Refining a minibinder against a Swt1-like HEPN domain

The target is a Swt1-like HEPN domain-containing protein, and the sequence shown may be only one domain of it. The binder is a helical miniprotein of 63 residues.

Target sequence: MQNKIKLFAMSNQMTERALDYFERETKIDLGREIESSAEDKDNQYYPQFQHNIRVEAKEMALHYEIFYCLEVSIRNIVKEKLRSELGESWWDVSDIPENIKKNVKDNIQREIDSAFTQRSDDELDYTTFGELGEIVRKNWERFGDIFNSQKGFNRVMNNLNLLRGPIAHCSPLAEDEVVRLRLTLRDWFRLME

Starting binder: MTFSEALREAMDEAGADDEDEYFQGFMELIRRTAAENGPISEEELEEMMDAYQEYLDEEDEAN

Backbone model:
């Protein structure tokens, strides 16, 4: 009976079931608390992937970290600038093209209709990079004290848009794509100097 | 010849007209440099990227 409780867990419950099983099967220490060793268990399975795939995954993880920091930082700065100048109604009162507002509304509605958890309370997070760039261009007077070059900002957005495909599809970045990412990182910080 | 000088010469010869053409020329010069001189160090690559960015800044101001 008791050992049957360990019989399986779906992905989310496997860790909790493993902890329950560990406590019942291996609680033989002299009164010490049982601590999770999920890291050790993951180390059991991860090495079963082919080595070349794991090497690529580690490299792509570093690239993803940079890409993620760039995208989130860009969106946050744009949101904070517009919110600080226009208040909590900034999405409605800023100079945003009507087709972009419509696309965002449609995207939010598709999440609702599909019963997905909504990703964000902020409409800006439902824009594409192209739409985000257009919003910034239409409101450039508000960003000119933050970003020193409109062409530089457009270059950052264009390069991130190009890199989104390989990263999203788990395709290793090519040599030129790695250079694009590194240039984009440098351009971003140079924009704000 | 420095990389910055080689970059300007290569871009002038190619007559590159837009950012994608500029970037493709930059990558070709990187690949050619590695083929001729061996692997490019991280410090060398950073210098090459600096030179490329300076070139782009000059082209942006000229246009």

The site on the target is mostly helical and rich in positive charge, from K151, R155, R180, R182, R186 and R190. Among these lie the hydrophobic V179 and L183 and the acidic D176 and D187. The binder meets this surface with helices 2 and 3.

All structures and binding outcomes here are computed predictions, not measurements. Each candidate is made from the current lead, initially the starting binder, and compared with it. Mutations always refer to the binder.

Candidate 1. Q53N+D57Y alters helix 3, where Q53 lies against target L183, R186 and R190 and hydrogen-bonds to D187 and R190, and binder D57 forms a salt bridge with R190. Bearing these substitutions, the binder is predicted to bind far less strongly, and they are dropped. No reliable bound arrangement emerges. Asparagine's shorter reach and the loss of a negative charge could both contribute.

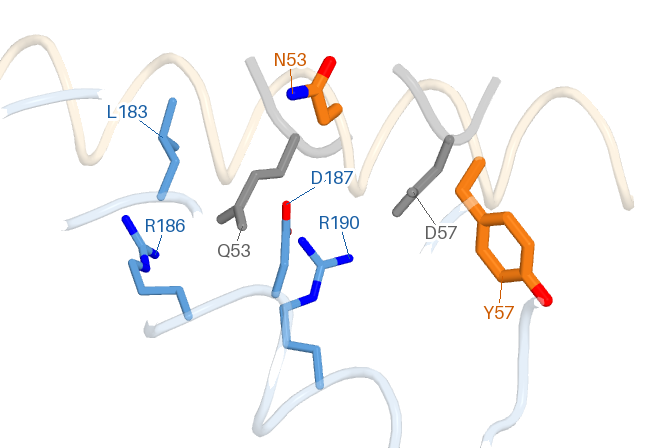
Q53N+D57Y laid onto the earlier design's pose near target L183, R186, D187 and R190, with old side chains gray, new ones orange and target residues blue. Only one of the repeated predictions is pictured each time, with dashes for its possible hydrogen bonds; a bond that most other predictions lack is treated as absent in the text.

Candidate 2. I30L+L56F changes I30 in helix 2, which grazes target E175, and L56 in helix 3, which rests against target R155. The variant, modelled with the target, is seemingly a much weaker binder and is set aside. Its placement is uncertain. Both positions stay hydrophobic, so the difficulty may be shape, perhaps the bulk of the phenyl ring.

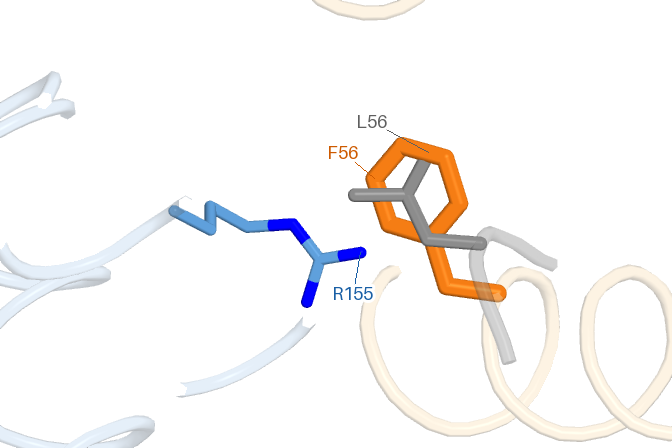
L56F laid onto the earlier design's pose, beside target R155.

Candidate 3. D20V+E42W replaces D20 in helix 2 and E42 in helix 3, which form salt bridges with target R180 and R182, respectively. Here the pair sharply lowers predicted binding, and the lead stands. The model finds no dependable way to seat the binder. Neither new side chain can offset an arginine's charge, a likely cost that cannot be apportioned between them.

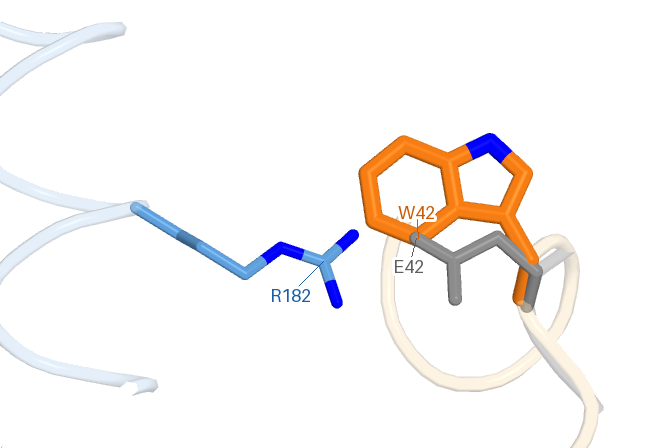
E42W laid onto the earlier design's pose, beside target R182.

Candidate 4. E19R+M49E changes E19 in helix 2, which pairs with target R155, and M49 in helix 3, which nestles among target R182, L183 and R186. The mutant is expected to bind far less avidly than the current lead and is discarded. No trustworthy complex is obtained. Arginine at 19 probably repels R155, while glutamate at 49 would put a charge against the hydrophobic L183.

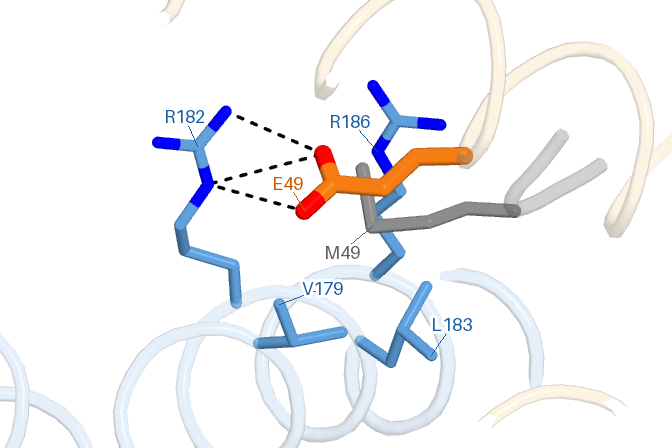
M49E with target V179, R182, L183 and R186.

Candidate 5. M49I+Q53Y changes two helix 3 residues that both touch target L183 and R186, with M49 also reaching R182 and Q53 bonding to D187 and R190. Bearing these substitutions, the binder is predicted to bind with about unchanged strength, so the lead is retained. The binder shifts on the target. I49 loses R182, while Y53 lies along L183, R186, D187 and R190, hydrogen-bonding to D187 and the L183 backbone. Binder I30 gains target V179, but binder D20, E46 and L56 lose their links to R180, R186 and R155, respectively. The gains and losses may roughly cancel.

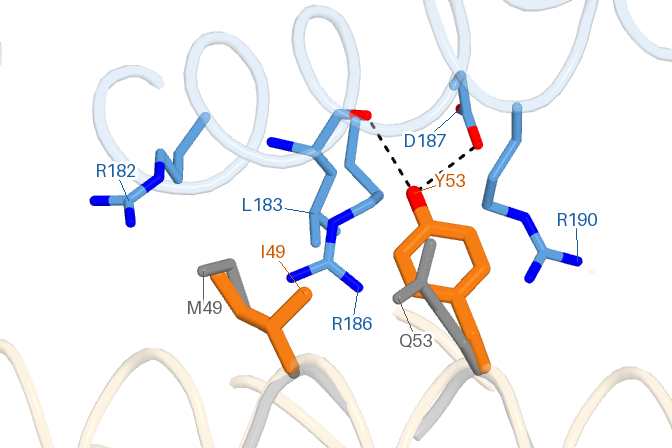
M49I+Q53Y with target R182, L183, R186, D187 and R190, the old binder laid onto the new pose.

Candidate 6. L45F+M49I combines the same replacement of M49 with a change at L45, a helix 3 residue that only brushes target R182. The modelled variant is seemingly a weaker binder and is not kept. F45 reaches target V179 and R182, but I49 retains only R186, and binder E46 loses its backbone hydrogen bond to that arginine. In both candidates containing it, isoleucine covers less of the site, suggesting that the longer, flexible methionine fits better.

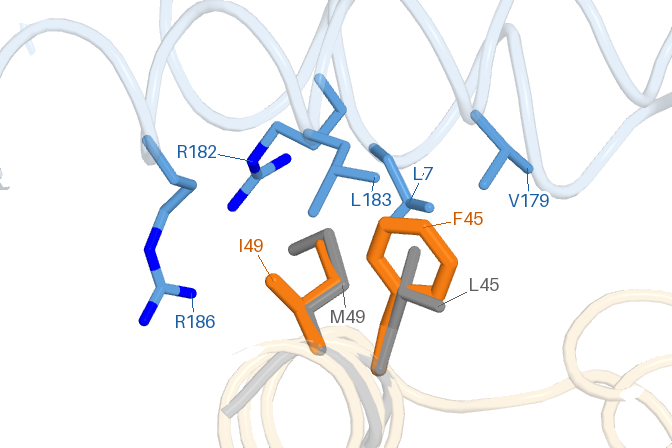
L45F+M49I with target L7, V179, R182, L183 and R186, the old binder laid onto the new pose.

Candidate 7. I30V+E54A shortens I30, at the fringe of target E175, and E54, a helix 3 residue with no persistent target contact. Here the pair raises predicted binding, and the candidate becomes the current lead. Neither new residue holds a contact with the target. Elsewhere, binder D60 gains a backbone hydrogen bond to target K151, and binder F23 loses touch with V179. These contacts do not clearly explain the gain, though alanine's preference for helices might help.

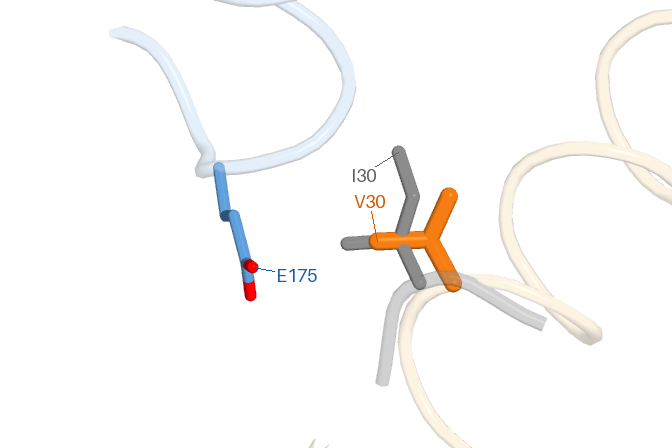
I30V with target E175.

Candidate 8. E19D+D20E exchanges the neighboring helix 2 acids that form salt bridges with target R155 and R180. The mutant is expected to bind more avidly than the current lead, and both mutations are carried forward. D19 still pairs with R155 and E20 with R180, although the backbone bond from binder D60 to target K151 disappears. Since charge is conserved, the benefit may come from side-chain lengths better matched to the arginines.

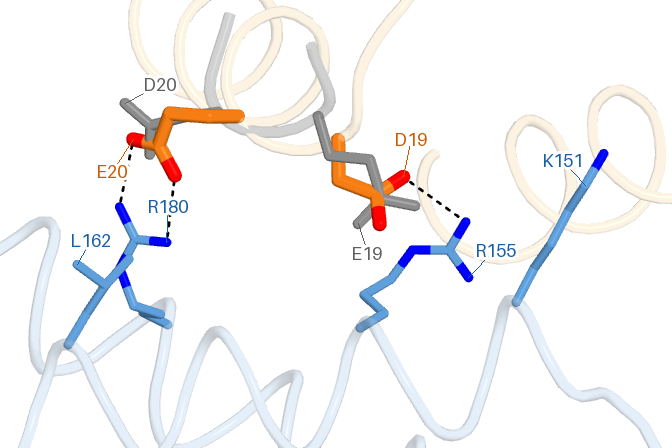
E19D+D20E with target K151, R155, L162 and R180.

Candidate 9. F23I+D50E changes F23 in helix 2, whose ring sits against target D176, R180 and L183, and D50 in helix 3, the salt-bridge partner of target R186. Bearing these substitutions, the binder is predicted to bind far less strongly, and the lead stays. The binder cannot be placed with confidence. Isoleucine may fail to fill the ring's space, and glutamate may carry its charge too far out.

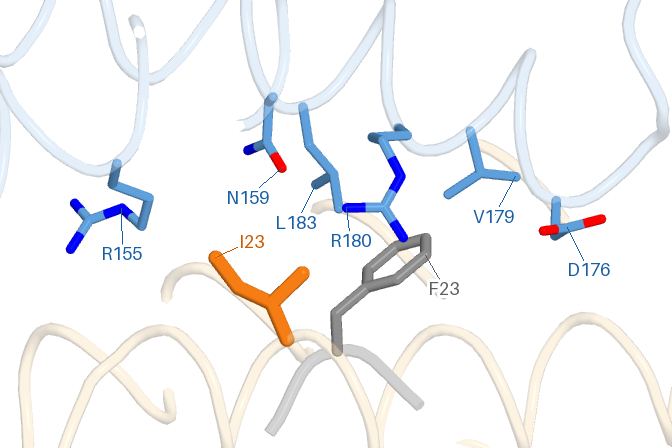
F23I with target R155, N159, D176, V179, R180 and L183.

Candidate 10. F26L+N63D alters F26 in helix 2, which touches target L183 in the current lead, and the terminal N63, which skims target K151. The modelled variant is seemingly a much weaker binder and is dropped. It has no well-defined bound position, so contacts offer no explanation. Losing the ring could disturb packing near L183 or within the binder, but an effect of N63D cannot be excluded.

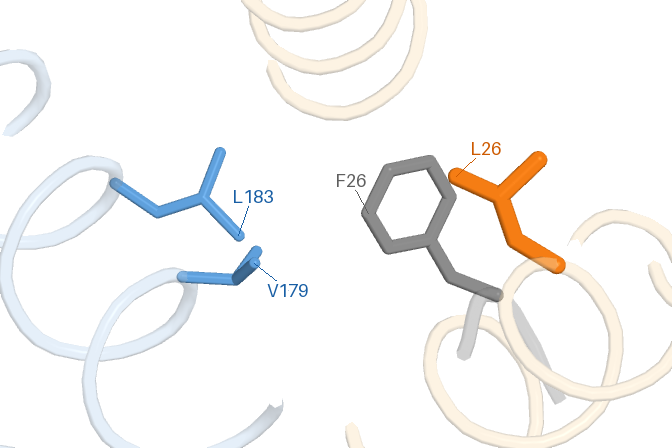
F26L laid onto the earlier design's pose, with target V179 and L183.

Candidate 11. Q24H+D50H replaces Q24 in helix 2, in slight contact with target D176 and R180, and D50, which pairs with target R186. Here the mutations greatly lower predicted binding and are not kept. Neither histidine maintains a target contact, and binder Q53 no longer rests against R186. Histidine is mostly neutral, so the missing salt bridge is a plausible cause, although Q24H may share the blame.

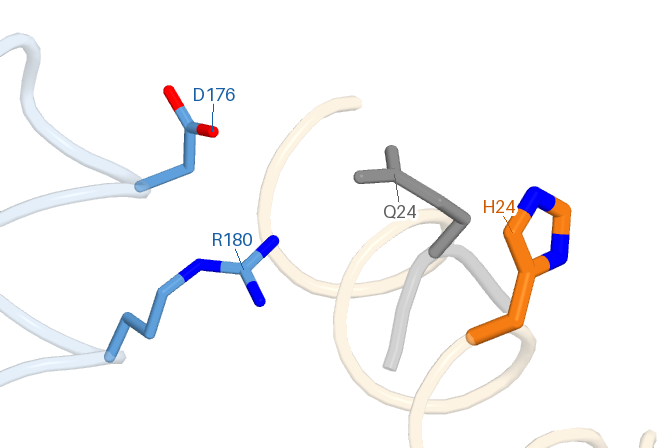
Q24H with target D176 and R180.

Candidate 12. A14G+Q53D changes A14 in helix 1, which has no lasting target contact, and Q53, which now hydrogen-bonds to target R186 and D187 while also touching L183 and R190. The mutant is expected to bind about as well as the current lead, which remains in place. D53 forms a salt bridge with R186 and touches R190, but leaves L183 and sits near the negative D187. The new attraction may be offset by that repulsion.

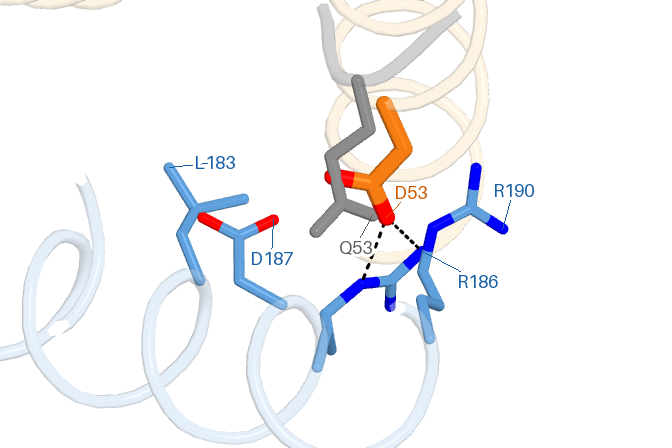
Q53D with target L183, R186, D187 and R190.

Candidate 13. F23L+D57G replaces the ring lying against target D176, R180 and L183 and the acid paired with target R190. Bearing these substitutions, the binder is predicted to bind far less strongly, and the lead is unchanged. L23 reaches only R180, and G57 makes no stable contact. Binder D50 gains a salt bridge and Q53 a hydrogen bond to R190, apparently too little compensation. Reduced packing, the missing acid and glycine's tendency to loosen helices could all matter.

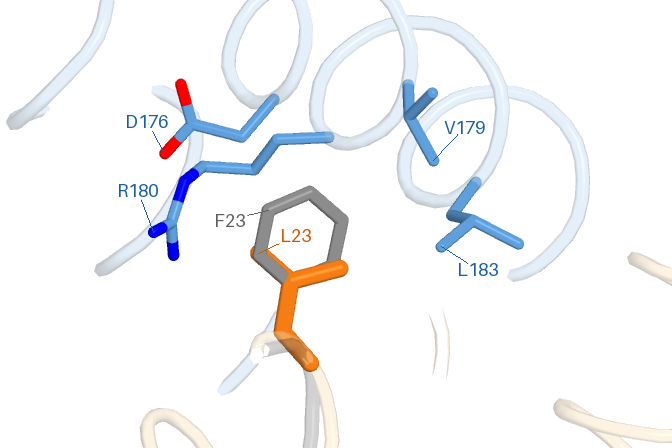
F23L with target D176, V179, R180 and L183, the old binder laid onto the new pose.

Candidate 14. G25V+S41T alters G25 in helix 2 and S41 in the loop before helix 3, neither in sustained contact with the target. The modelled variant is seemingly a stronger binder and becomes the current lead. The new residues also stay off the target, while binder D60 regains its backbone hydrogen bond to target K151. Replacing a helical glycine may steady the fold, but the contacts do not establish this or show which mutation matters.

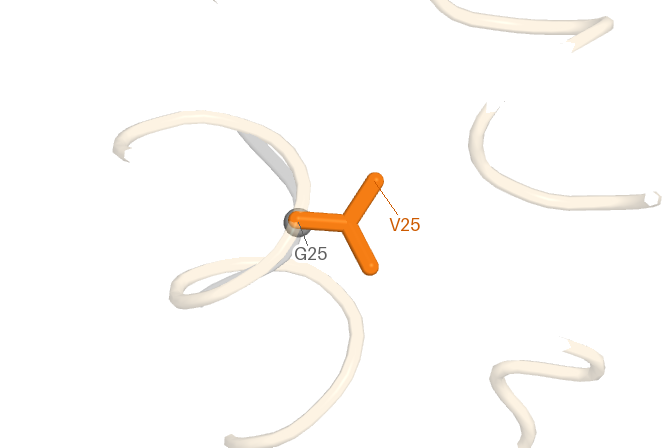
G25V, with no target residue close enough to be drawn.

Candidate 15. L45H+Q53H changes L45, at the edge of target R182, and Q53, which contacts target L183, R186, D187 and R190. Here the pair greatly lowers predicted binding and is set aside. H45 touches V179 and hydrogen-bonds to R182, while H53 keeps its predecessor's neighbors and the bond to D187, but not the bond to R186. Binder F26 gains contact with L183, and binder E46 forms salt bridges with R182 and R186, whereas D50 loses its bridge to R186. That loss may matter, though with so much gained the contacts do not readily explain the size of the decline.

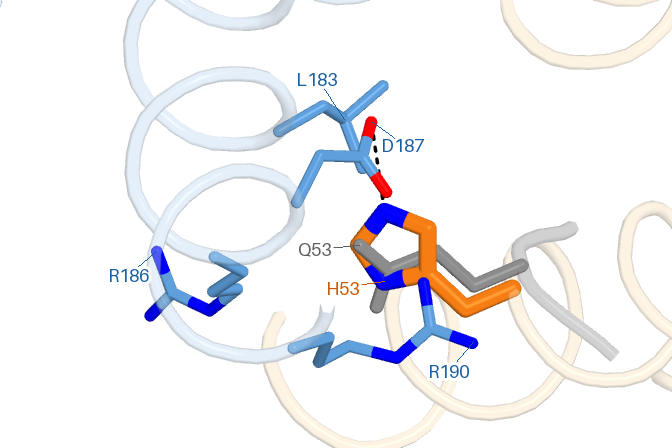
Q53H with target L183, R186, D187 and R190.

The best design overall is candidate 14, which carries E19D+D20E+G25V+I30V+S41T+E54A. It is predicted to bind far more strongly than the starting binder, and its interface is modelled with confidence.

Final binder: MTFSEALREAMDEAGADDDEEYFQVFMELVRRTAAENGPITEEELEEMMDAYQAYLDEEDEAN

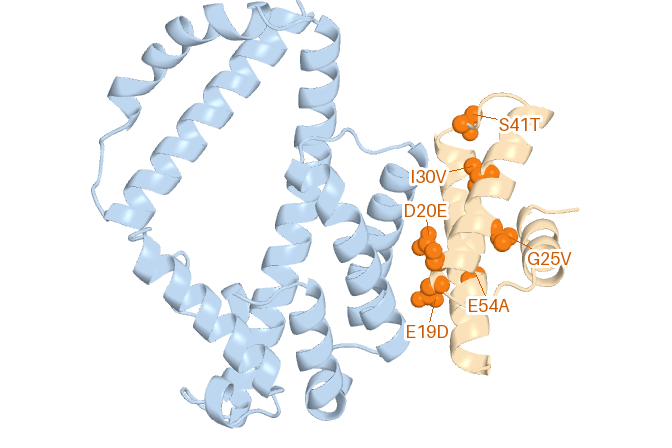
The whole final complex, with the target pale blue, the binder pale orange and side chains that differ from the start as orange spheres.

Against this target, the predictions favor acidic side chains arranged around a hydrophobic center. Binder D19 and D60 pair with target R155, E20 with R180, E42 with R182, D50 with R186 and D57 with R190, while D60 and N63 make backbone hydrogen bonds to K151. Reach seems to matter as well as charge, since aspartate at 19 with glutamate at 20 is preferred to the reverse.

At the center, binder F23, M49 and Y52 gather around target L183, flanked by M27 against D176 and V179 and by L56 against R155. The predictions favor keeping an aromatic ring at 23 and a long, flexible hydrophobic side chain at 49. At 53, neutral glutamine can bond to both target R186 and D187; candidates with tyrosine or aspartate there only match the lead.

Candidates that remove or reverse the paired acids, or replace binder F23 or F26 with an aliphatic residue, are all predicted to fare much worse, although paired mutations leave individual effects uncertain. What the predictions favor is preserving the central contacts, adjusting the acids at 19 and 20, and making modest changes at positions with little or no target contact.